# Designing a nanobody against a TolC family protein

The target is a TolC family protein from a Verrucomicrobiota bacterium.

Target sequence: MTEQKMRDEISRQVVEAFTRFQSLNEQIDAAARALDAAEEGLRLAQTRKDFAVGIVLETIQAEQDLTRTRLDYFKVIVEFNKAQYALSKATGKL

Starting nanobody, numbered sequentially: QVQLQESGGGSVQAGGSLKLSCAASGRTSRLLSMGWFRQAPGQDREFVATIEDDGSTDYADSVKGRFTISRDNAKNTGYLQMNSLKPEDTAVYYCAASRAWVPGDPEFWPYWGQGTQVTVSS

Structure prediction before any mutation:
């Protein structure tokens, strides 16, 4: 591989990585918003149950939604960290 | 979104100390990482220190033992205590934050302050 082809390949990888990290940061922000909303949903369900205007099922559903939203949030964080590591290995920045 | 505002920069003689603050506002939930970076004229922005939400820290070798990063999660504020300052520490210091755990490469950090000047004279 010529030196010019190596420079072109690295430049393409940097542009692709920048676009991917911008997208992943947007996904992290959206997942954080969803998680905040799920946490508020559980708080409200618990408050309604405490004041005898809600039922246990509402709290169970809110707990399930929170668990799912937590998993989604950490999956995006894991994808972000995998992308970081892959770029660092490819460019020798480790 | 998240806005970061640095303060505490200024001029000091070599051997002196400064404490930088970084106040986060806006949607500040789940800022898992906060960090400090610096940029001297004509150079790339470089890593100084990071602190995670659990208190774990990491430092650039050039500042270990002299700088201490901390954060107050209740106030959404990060701090950088800079002791034994050297002329080589002269730079614009930037606060950064992320909702992920991120390494010290500036390219991975989505939220940045505008920077505060630190000048250390001989």
């Amino acid at each position: 591989m010529t030196e010019q082809k190596m420079r072109d390949e690295i430049s393409r990888q940097v542009v692709e990585a920048f676009t991917r990290f911008q997208s992943l940061n947007e996904q992290i922000d959206a997942a954080a918003r969803a998680l905040d909303a799920a946490e508020e949903g559980l708080r409200l369900a618990q408050t309604r149950k405490d004041f005898a205007v809600g039922i246990v099922l509402e709290t169970i559903q809110a707990e399930q939604d929170l668990t799912r939203t937590r998993l989604d949030y950490f999956k995006v964080i894991v994808e972000f960290n995998k992308a970081q590591y892959a770029l660092s290995k490819a460019t020798g920045k480790l | 979104q998240v806005q970061l505002q640095e303060s505490g920069g200024g001029s000091v003689q070599a051997g002196g100390s400064l404490k930088l603050s970084c106040a986060a506002s806006g949607r500040t939930s789940r800022l898992l990482s906060m960090g400090w970076f610096r940029q001297a004229p004509g150079q790339d922005r470089e890593f100084v220190a990071t602190i995670e939400d659990d208190g774990s820290t990491d430092y650039a070798d050039s500042v270990k033992g002299r700088f201490t990063i901390s954060r107050d999660n209740a106030k959404n504020t990060g701090y950088l205590q800079m002791n034994s300052l050297k002329p080589e520490d002269t730079a614009v210091y930037y606060c950064a934050a992320s909702r992920a755990w991120v390494p010290g490469d500036p390219e991975f950090w989505p939220y940045w302050g505008q920077g505060t000047q630190v000048t250390v004279s001989s």

All structures and binding changes described here are computed, not measured in the laboratory.

## CDR1, CDR3 and the target's acidic residues

Consider the binder mutations R to I at position 99 and P to H at position 110. Relative to the starting sequence, predicted affinity is sharply lowered. In the parent, R99 forms a salt bridge with target D29, and P110 rests on target N25. Isoleucine cannot pair with a carboxylate, but the variant has no reliable pose to show which mutation matters.

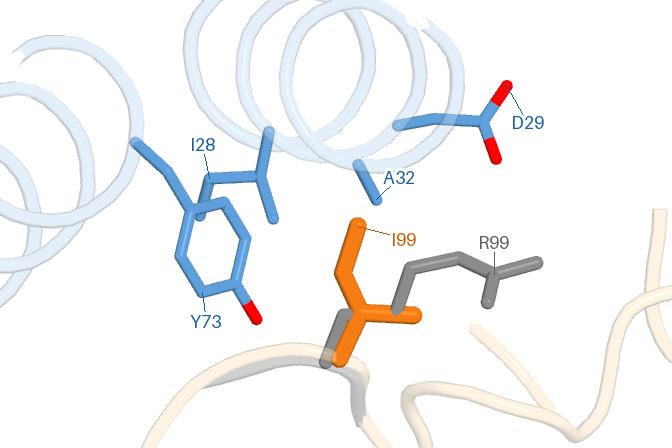
R to I at position 99, overlaid on the parent pose near target I28, D29 and Y73, with the old side chain gray, the new orange and target residues blue. These views use one predicted model apiece and draw its polar contacts as dashes; some don't hold up in repeat predictions, and the text doesn't count them.

The variant with R to T at position 30 and D to E at position 105 is predicted to bind far less avidly than the parent sequence. R30 pairs with target D36 and E39, and D105 with target K93. Glutamate keeps its charge, whereas threonine is short and neutral. Lost salt bridges are a plausible cause, although the pose is uncertain.

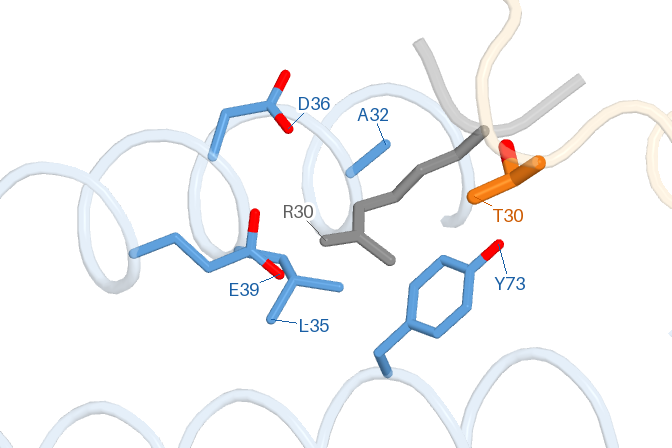
R to T at position 30, with target L35, D36 and E39.

Next, R to Y at position 30, R to S at 99 and P to L at 103 are set against the parent sequence, and predicted binding is inferior. Y30 hydrogen-bonds to target E39, S99 keeps a backbone bond to target Y73, and L103 adds one to target Q84. These apparently cannot replace the salt bridges both arginines made.

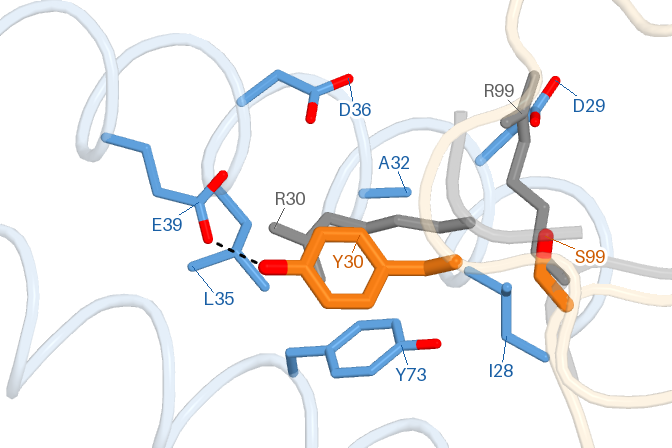
R to Y at position 30 and R to S at 99, with target D29, D36, E39 and Y73.

Consider L to E at position 32, V to E at 102 and D to L at 105. Predicted affinity is lowered. E102 still touches target F80 and hydrogen-bonds to target Q84, but a charge beside an aromatic ring may be costly. E32 makes no lasting contact, and L105 trades the salt bridge with target K93 for packing on target L94.

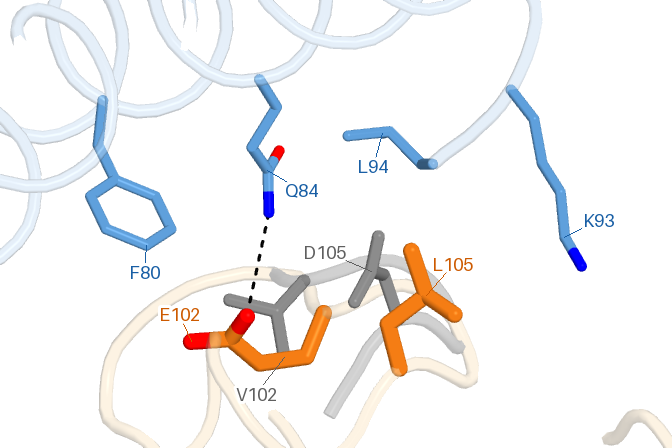
V to E at position 102 and D to L at 105, with target F80, Q84, K93 and L94.

A variant carrying R to L at position 30, V to I at 102 and P to S at 110 is expected to bind much less avidly. No dependable pose emerges. Leucine could mimic the packing of R30 on target L35, but not its charge pairing; the other two mutations may also contribute.

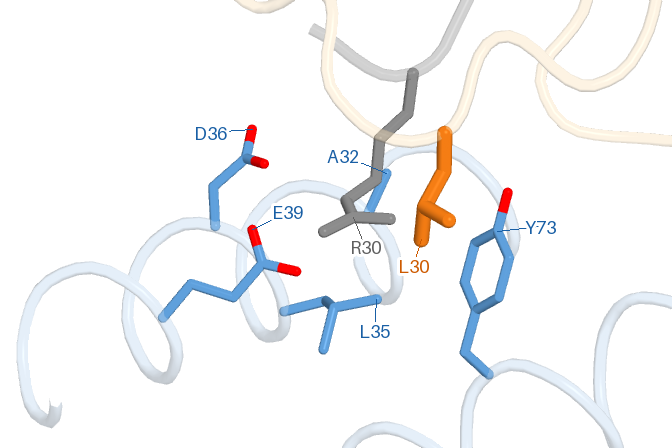
R to L at position 30, with target L35, D36 and E39.

## CDR3 along the target's aromatic surface

When V to P at position 102 and P to R at 103 are set against the parent sequence, predicted binding is superior. P102 packs on target F80, as valine did, while R103 retains contact with target Q84 and adds a backbone hydrogen bond to it. Moving the proline may favor a loop shape that permits this bond. This variant becomes the parent sequence.

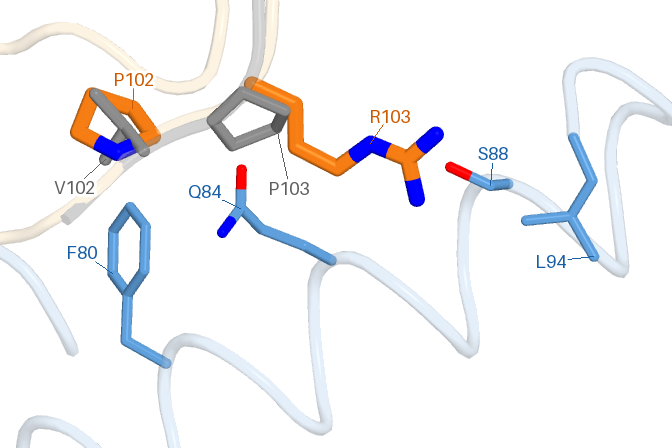
V to P at position 102 and P to R at 103, with target F80 and Q84.

Consider F to M at position 108 and Y to R at 111. Predicted affinity is neither raised nor lowered. Flexible, nonpolar methionine covers target F21, Q84 and L87, as phenylalanine does. R111 turns a hydrogen bond with target D29 into a salt bridge, without evident benefit. Neither mutation is kept.

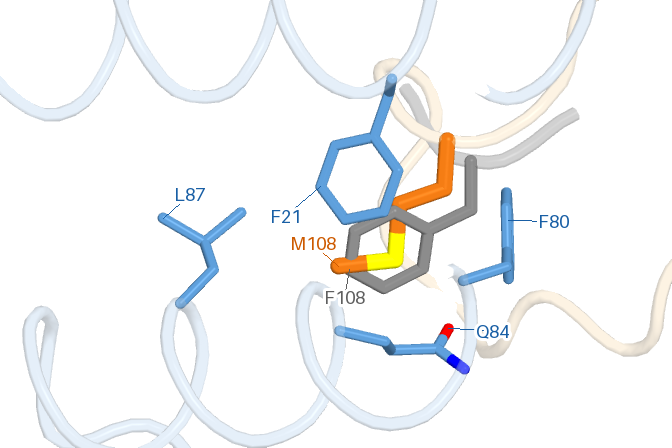
F to M at position 108, with target F21, Q84 and L87.

The variant with S to N at position 29, R to K at 99 and E to I at 107 is predicted to bind more avidly. K99 preserves the salt bridge with target D29, while N29 only grazes target D36, to which serine was hydrogen-bonded. E107 scarcely reached the target, but I107 packs on its A17 and F18, so added nonpolar burial may explain the gain. All three mutations enter the parent sequence.

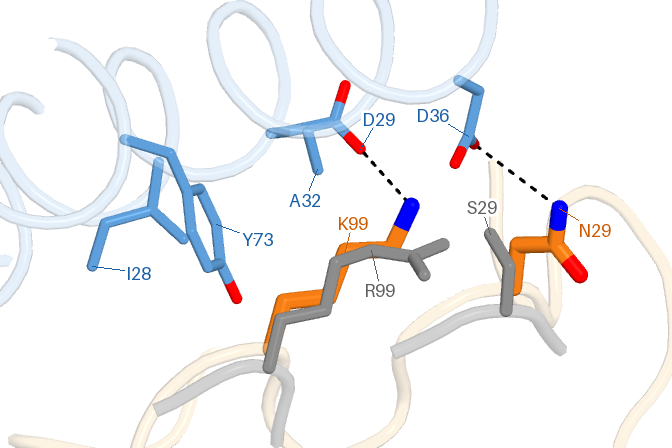
S to N at position 29 and R to K at 99, with target D29, D36 and Y73.

Set against this parent, W to I at position 101 with P to L at 102 gives greatly inferior predicted binding. W101 lies on target I77 and P102 on target F80. The pose is unresolved, but losing a broad ring and a backbone constraint together could unsettle the loop.

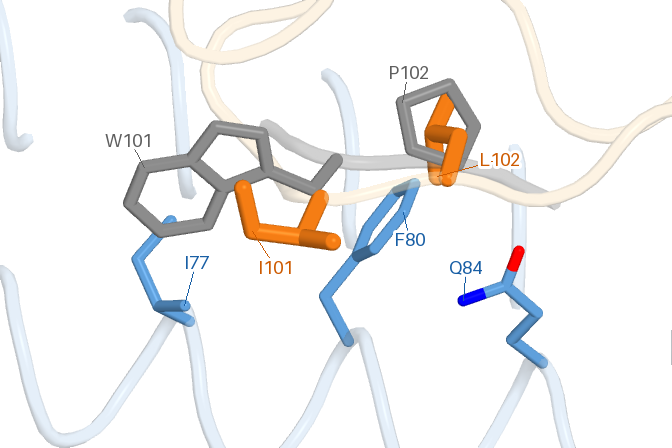
W to I at position 101 and P to L at 102, with target I77 and F80.

Consider I to M at position 107 and F to Y at 108. Predicted affinity falls steeply, and the binder docks differently. M107 leaves target A17 and F18 for V78 and N81, while Y108 leaves the patch around target F21 and L87 for F74 and V78. Even conservative mutations can accompany a wholesale shift.

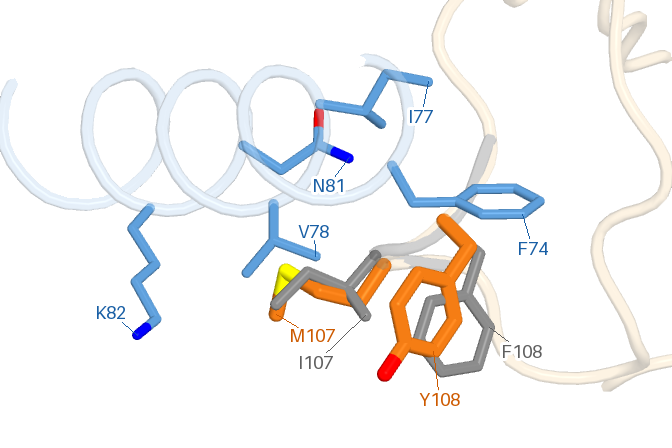
I to M at position 107 and F to Y at 108, with the old binder overlaid on the new pose near target F74, V78 and N81.

The variant with T to I at position 57 and I to E at 107 is predicted to bind less avidly. Position 57, in CDR2, has no steady target contact either way. Restoring glutamate removes the packing on target A17 and F18, and binder F108 loses its backbone bond to target N25. This supports a nonpolar preference at position 107.

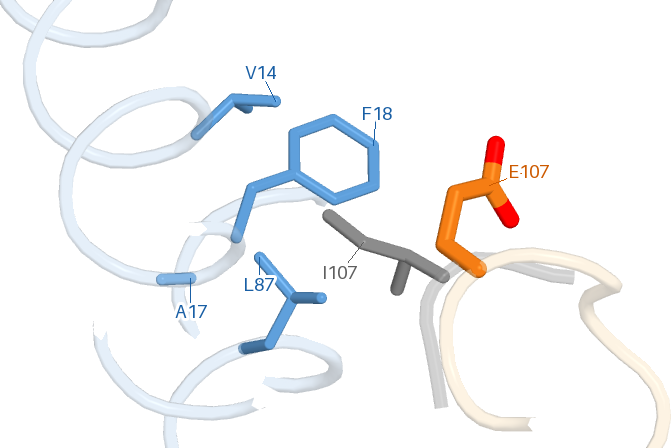
I to E at position 107, with target A17 and F18.

With R to K at position 30 and F to Y at 108, predicted binding is far inferior to the parent's. The pose shifts, again placing Y108 on target F74 and V78. K30 pairs with target E39 but loses target D36 and arginine's packing. Tyrosine is common to both displaced variants, though neither tests it alone.

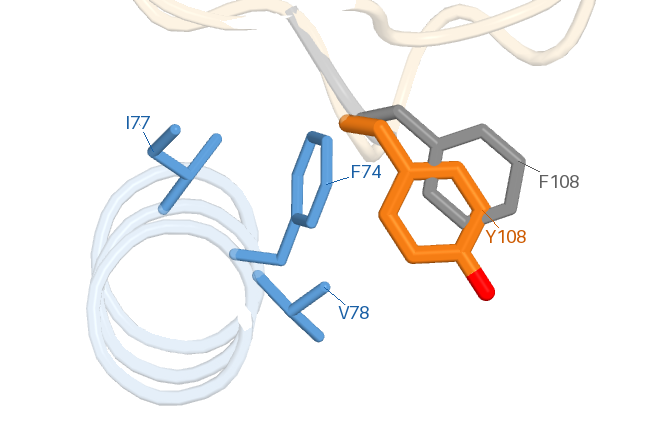
F to Y at position 108, with the old binder overlaid on the new pose near target F74 and V78.

## The loops around target Y73 and Q84

Consider L to N at position 32 and D to L at 105. Predicted affinity is raised. Leucine 32 hardly reached target Y73, whereas the amide of N32 can hydrogen-bond to it. Position 105 exchanges packing on target L94 for a glancing contact with K93, and binder I107 gains target F21. The new bond and packing are plausible contributors, and both mutations join the parent sequence.

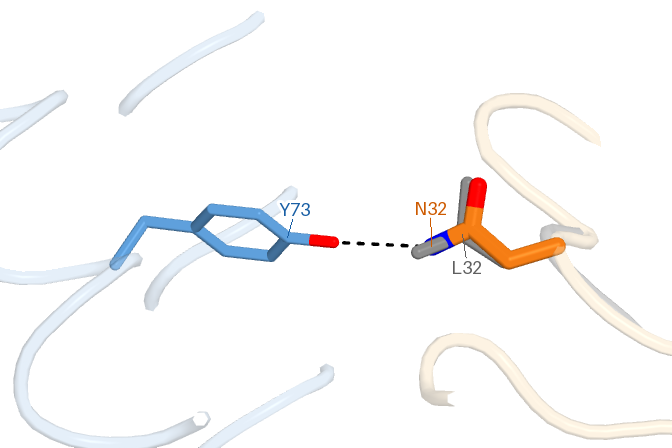
L to N at position 32, with target Y73.

The variant with K to R at position 99, W to T at 101 and R to P at 103 is expected to bind far less avidly. R99 keeps the salt bridge with target D29, but small T101 no longer reaches target I77. Hydrogen bonds from positions 32 and 99 to target Y73, and from 103 to target Q84, also disappear, suggesting a broadly loosened fit.

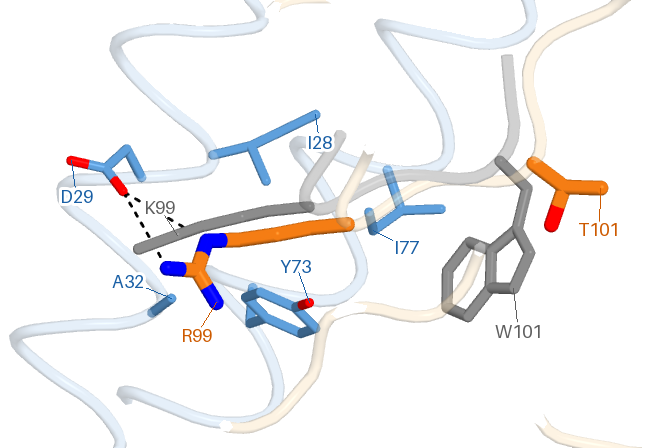
K to R at position 99 and W to T at 101, with target D29, Y73 and I77.

When R to G at position 30, P to A at 102 and R to N at 103 are compared with the parent, predicted binding is greatly inferior. No trustworthy pose results. Glycine removes the side chain serving target D36 and E39, and alanine may relax the loop over target F80.

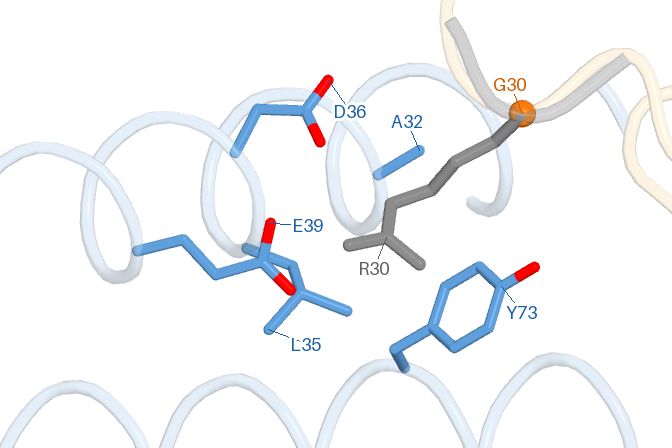
R to G at position 30, overlaid on the parent pose near target L35, D36 and E39.

Consider R to L at position 27 and P to V at 110. Predicted affinity drops sharply, leaving the pose uncertain. Leucine would relieve the repulsion between R27 and target R33, but forfeit a salt bridge with target D29. Branched valine may also fit poorly where proline meets target N25.

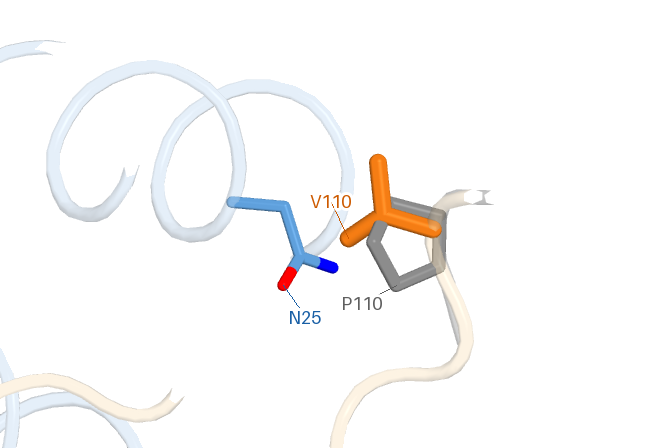
P to V at position 110, overlaid on the parent pose near target N25.

The variant with R to Y at position 27, N to Y at 29 and F to M at 108 is expected to bind about as well as the parent. Y27 and Y29 pack on the target and hydrogen-bond to its D36 and E39, respectively. These gains may offset the lost salt bridges of R27 and R30 to target D29 and D36, and the loss of target L87 from position 108. The parent is retained.

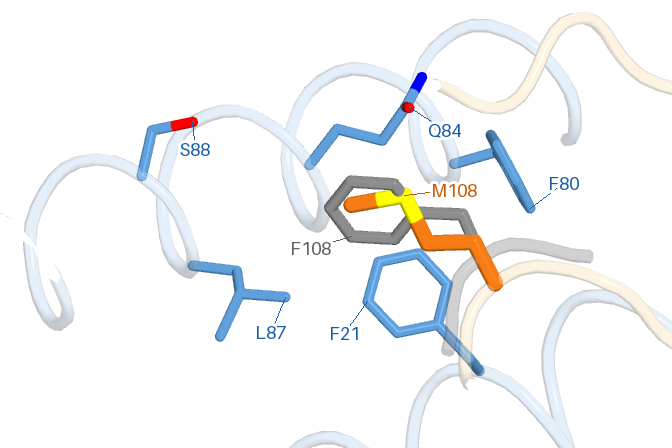
F to M at position 108, with target F21, Q84 and L87.

Set against the parent, F to Y at position 108 with P to A at 110 gives indistinguishable predicted binding. Y108 now preserves phenylalanine's contacts with target F21, Q84 and L87, and small A110 still meets target N25. Tolerance of tyrosine thus appears to depend on the surrounding sequence. Neither mutation is adopted.

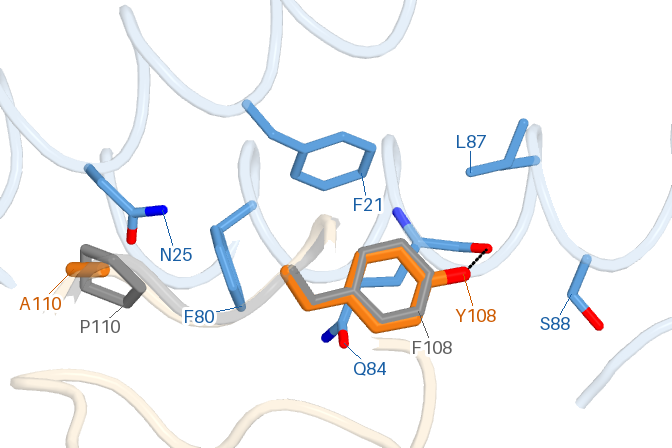
F to Y at position 108 and P to A at 110, with target F21, N25, Q84 and L87.

Consider W to I at position 101 and F to I at 108. Predicted affinity is greatly lowered, and no reliable pose is found. Isoleucine is nonpolar, but probably cannot cover target I77, or F21 and L87, as the aromatic rings do.

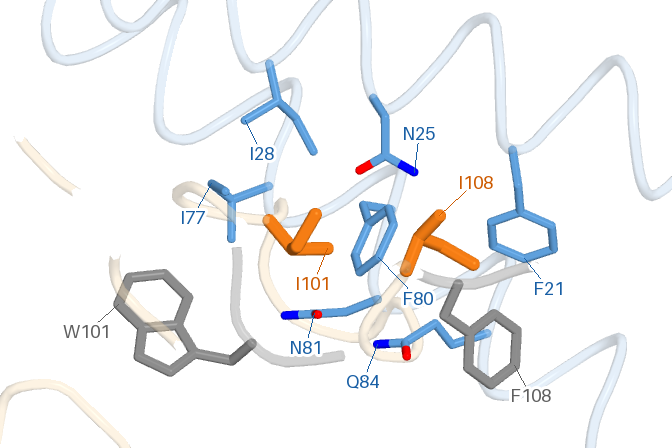
W to I at position 101 and F to I at 108, overlaid on the parent pose near target F21, I77 and Q84.

## The whole interface

The best design carries N29, N32, K99, P102, R103, L105 and I107. It has a confidently modelled interface and is predicted to bind far better than the starting nanobody.

Final sequence: QVQLQESGGGSVQAGGSLKLSCAASGRTNRLNSMGWFRQAPGQDREFVATIEDDGSTDYADSVKGRFTISRDNAKNTGYLQMNSLKPEDTAVYYCAASKAWPRGLPIFWPYWGQGTQVTVSS

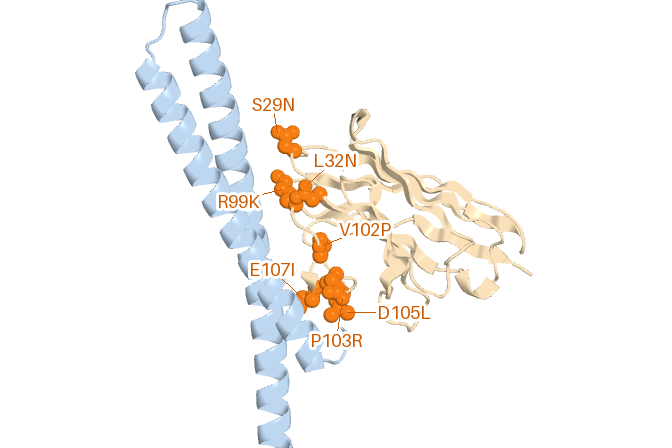
The final complex, with the target pale blue, the binder pale orange and side chains differing from the start as orange spheres.

The predictions favor positive charge opposite the target's acidic residues: binder R30 against D36 and E39, and lysine or arginine at binder position 99 against D29. Between these positions, binder N32 supplies a hydrogen bond to target Y73.

Along the nonpolar surface, they favor binder W101 on target I77, P102 on target F80, and I107 on target A17, F18 and F21, with R103 making a backbone bond to target Q84. Binder position 108 suits phenylalanine, with methionine tolerated and tyrosine dependent on context. Position 110 suits proline or alanine against target N25.

The changes to avoid are replacing binder R30 or W101, removing the charge at 99, and placing glutamate at 107. Because every variant combines mutations, these preferences are inferences from recurring patterns.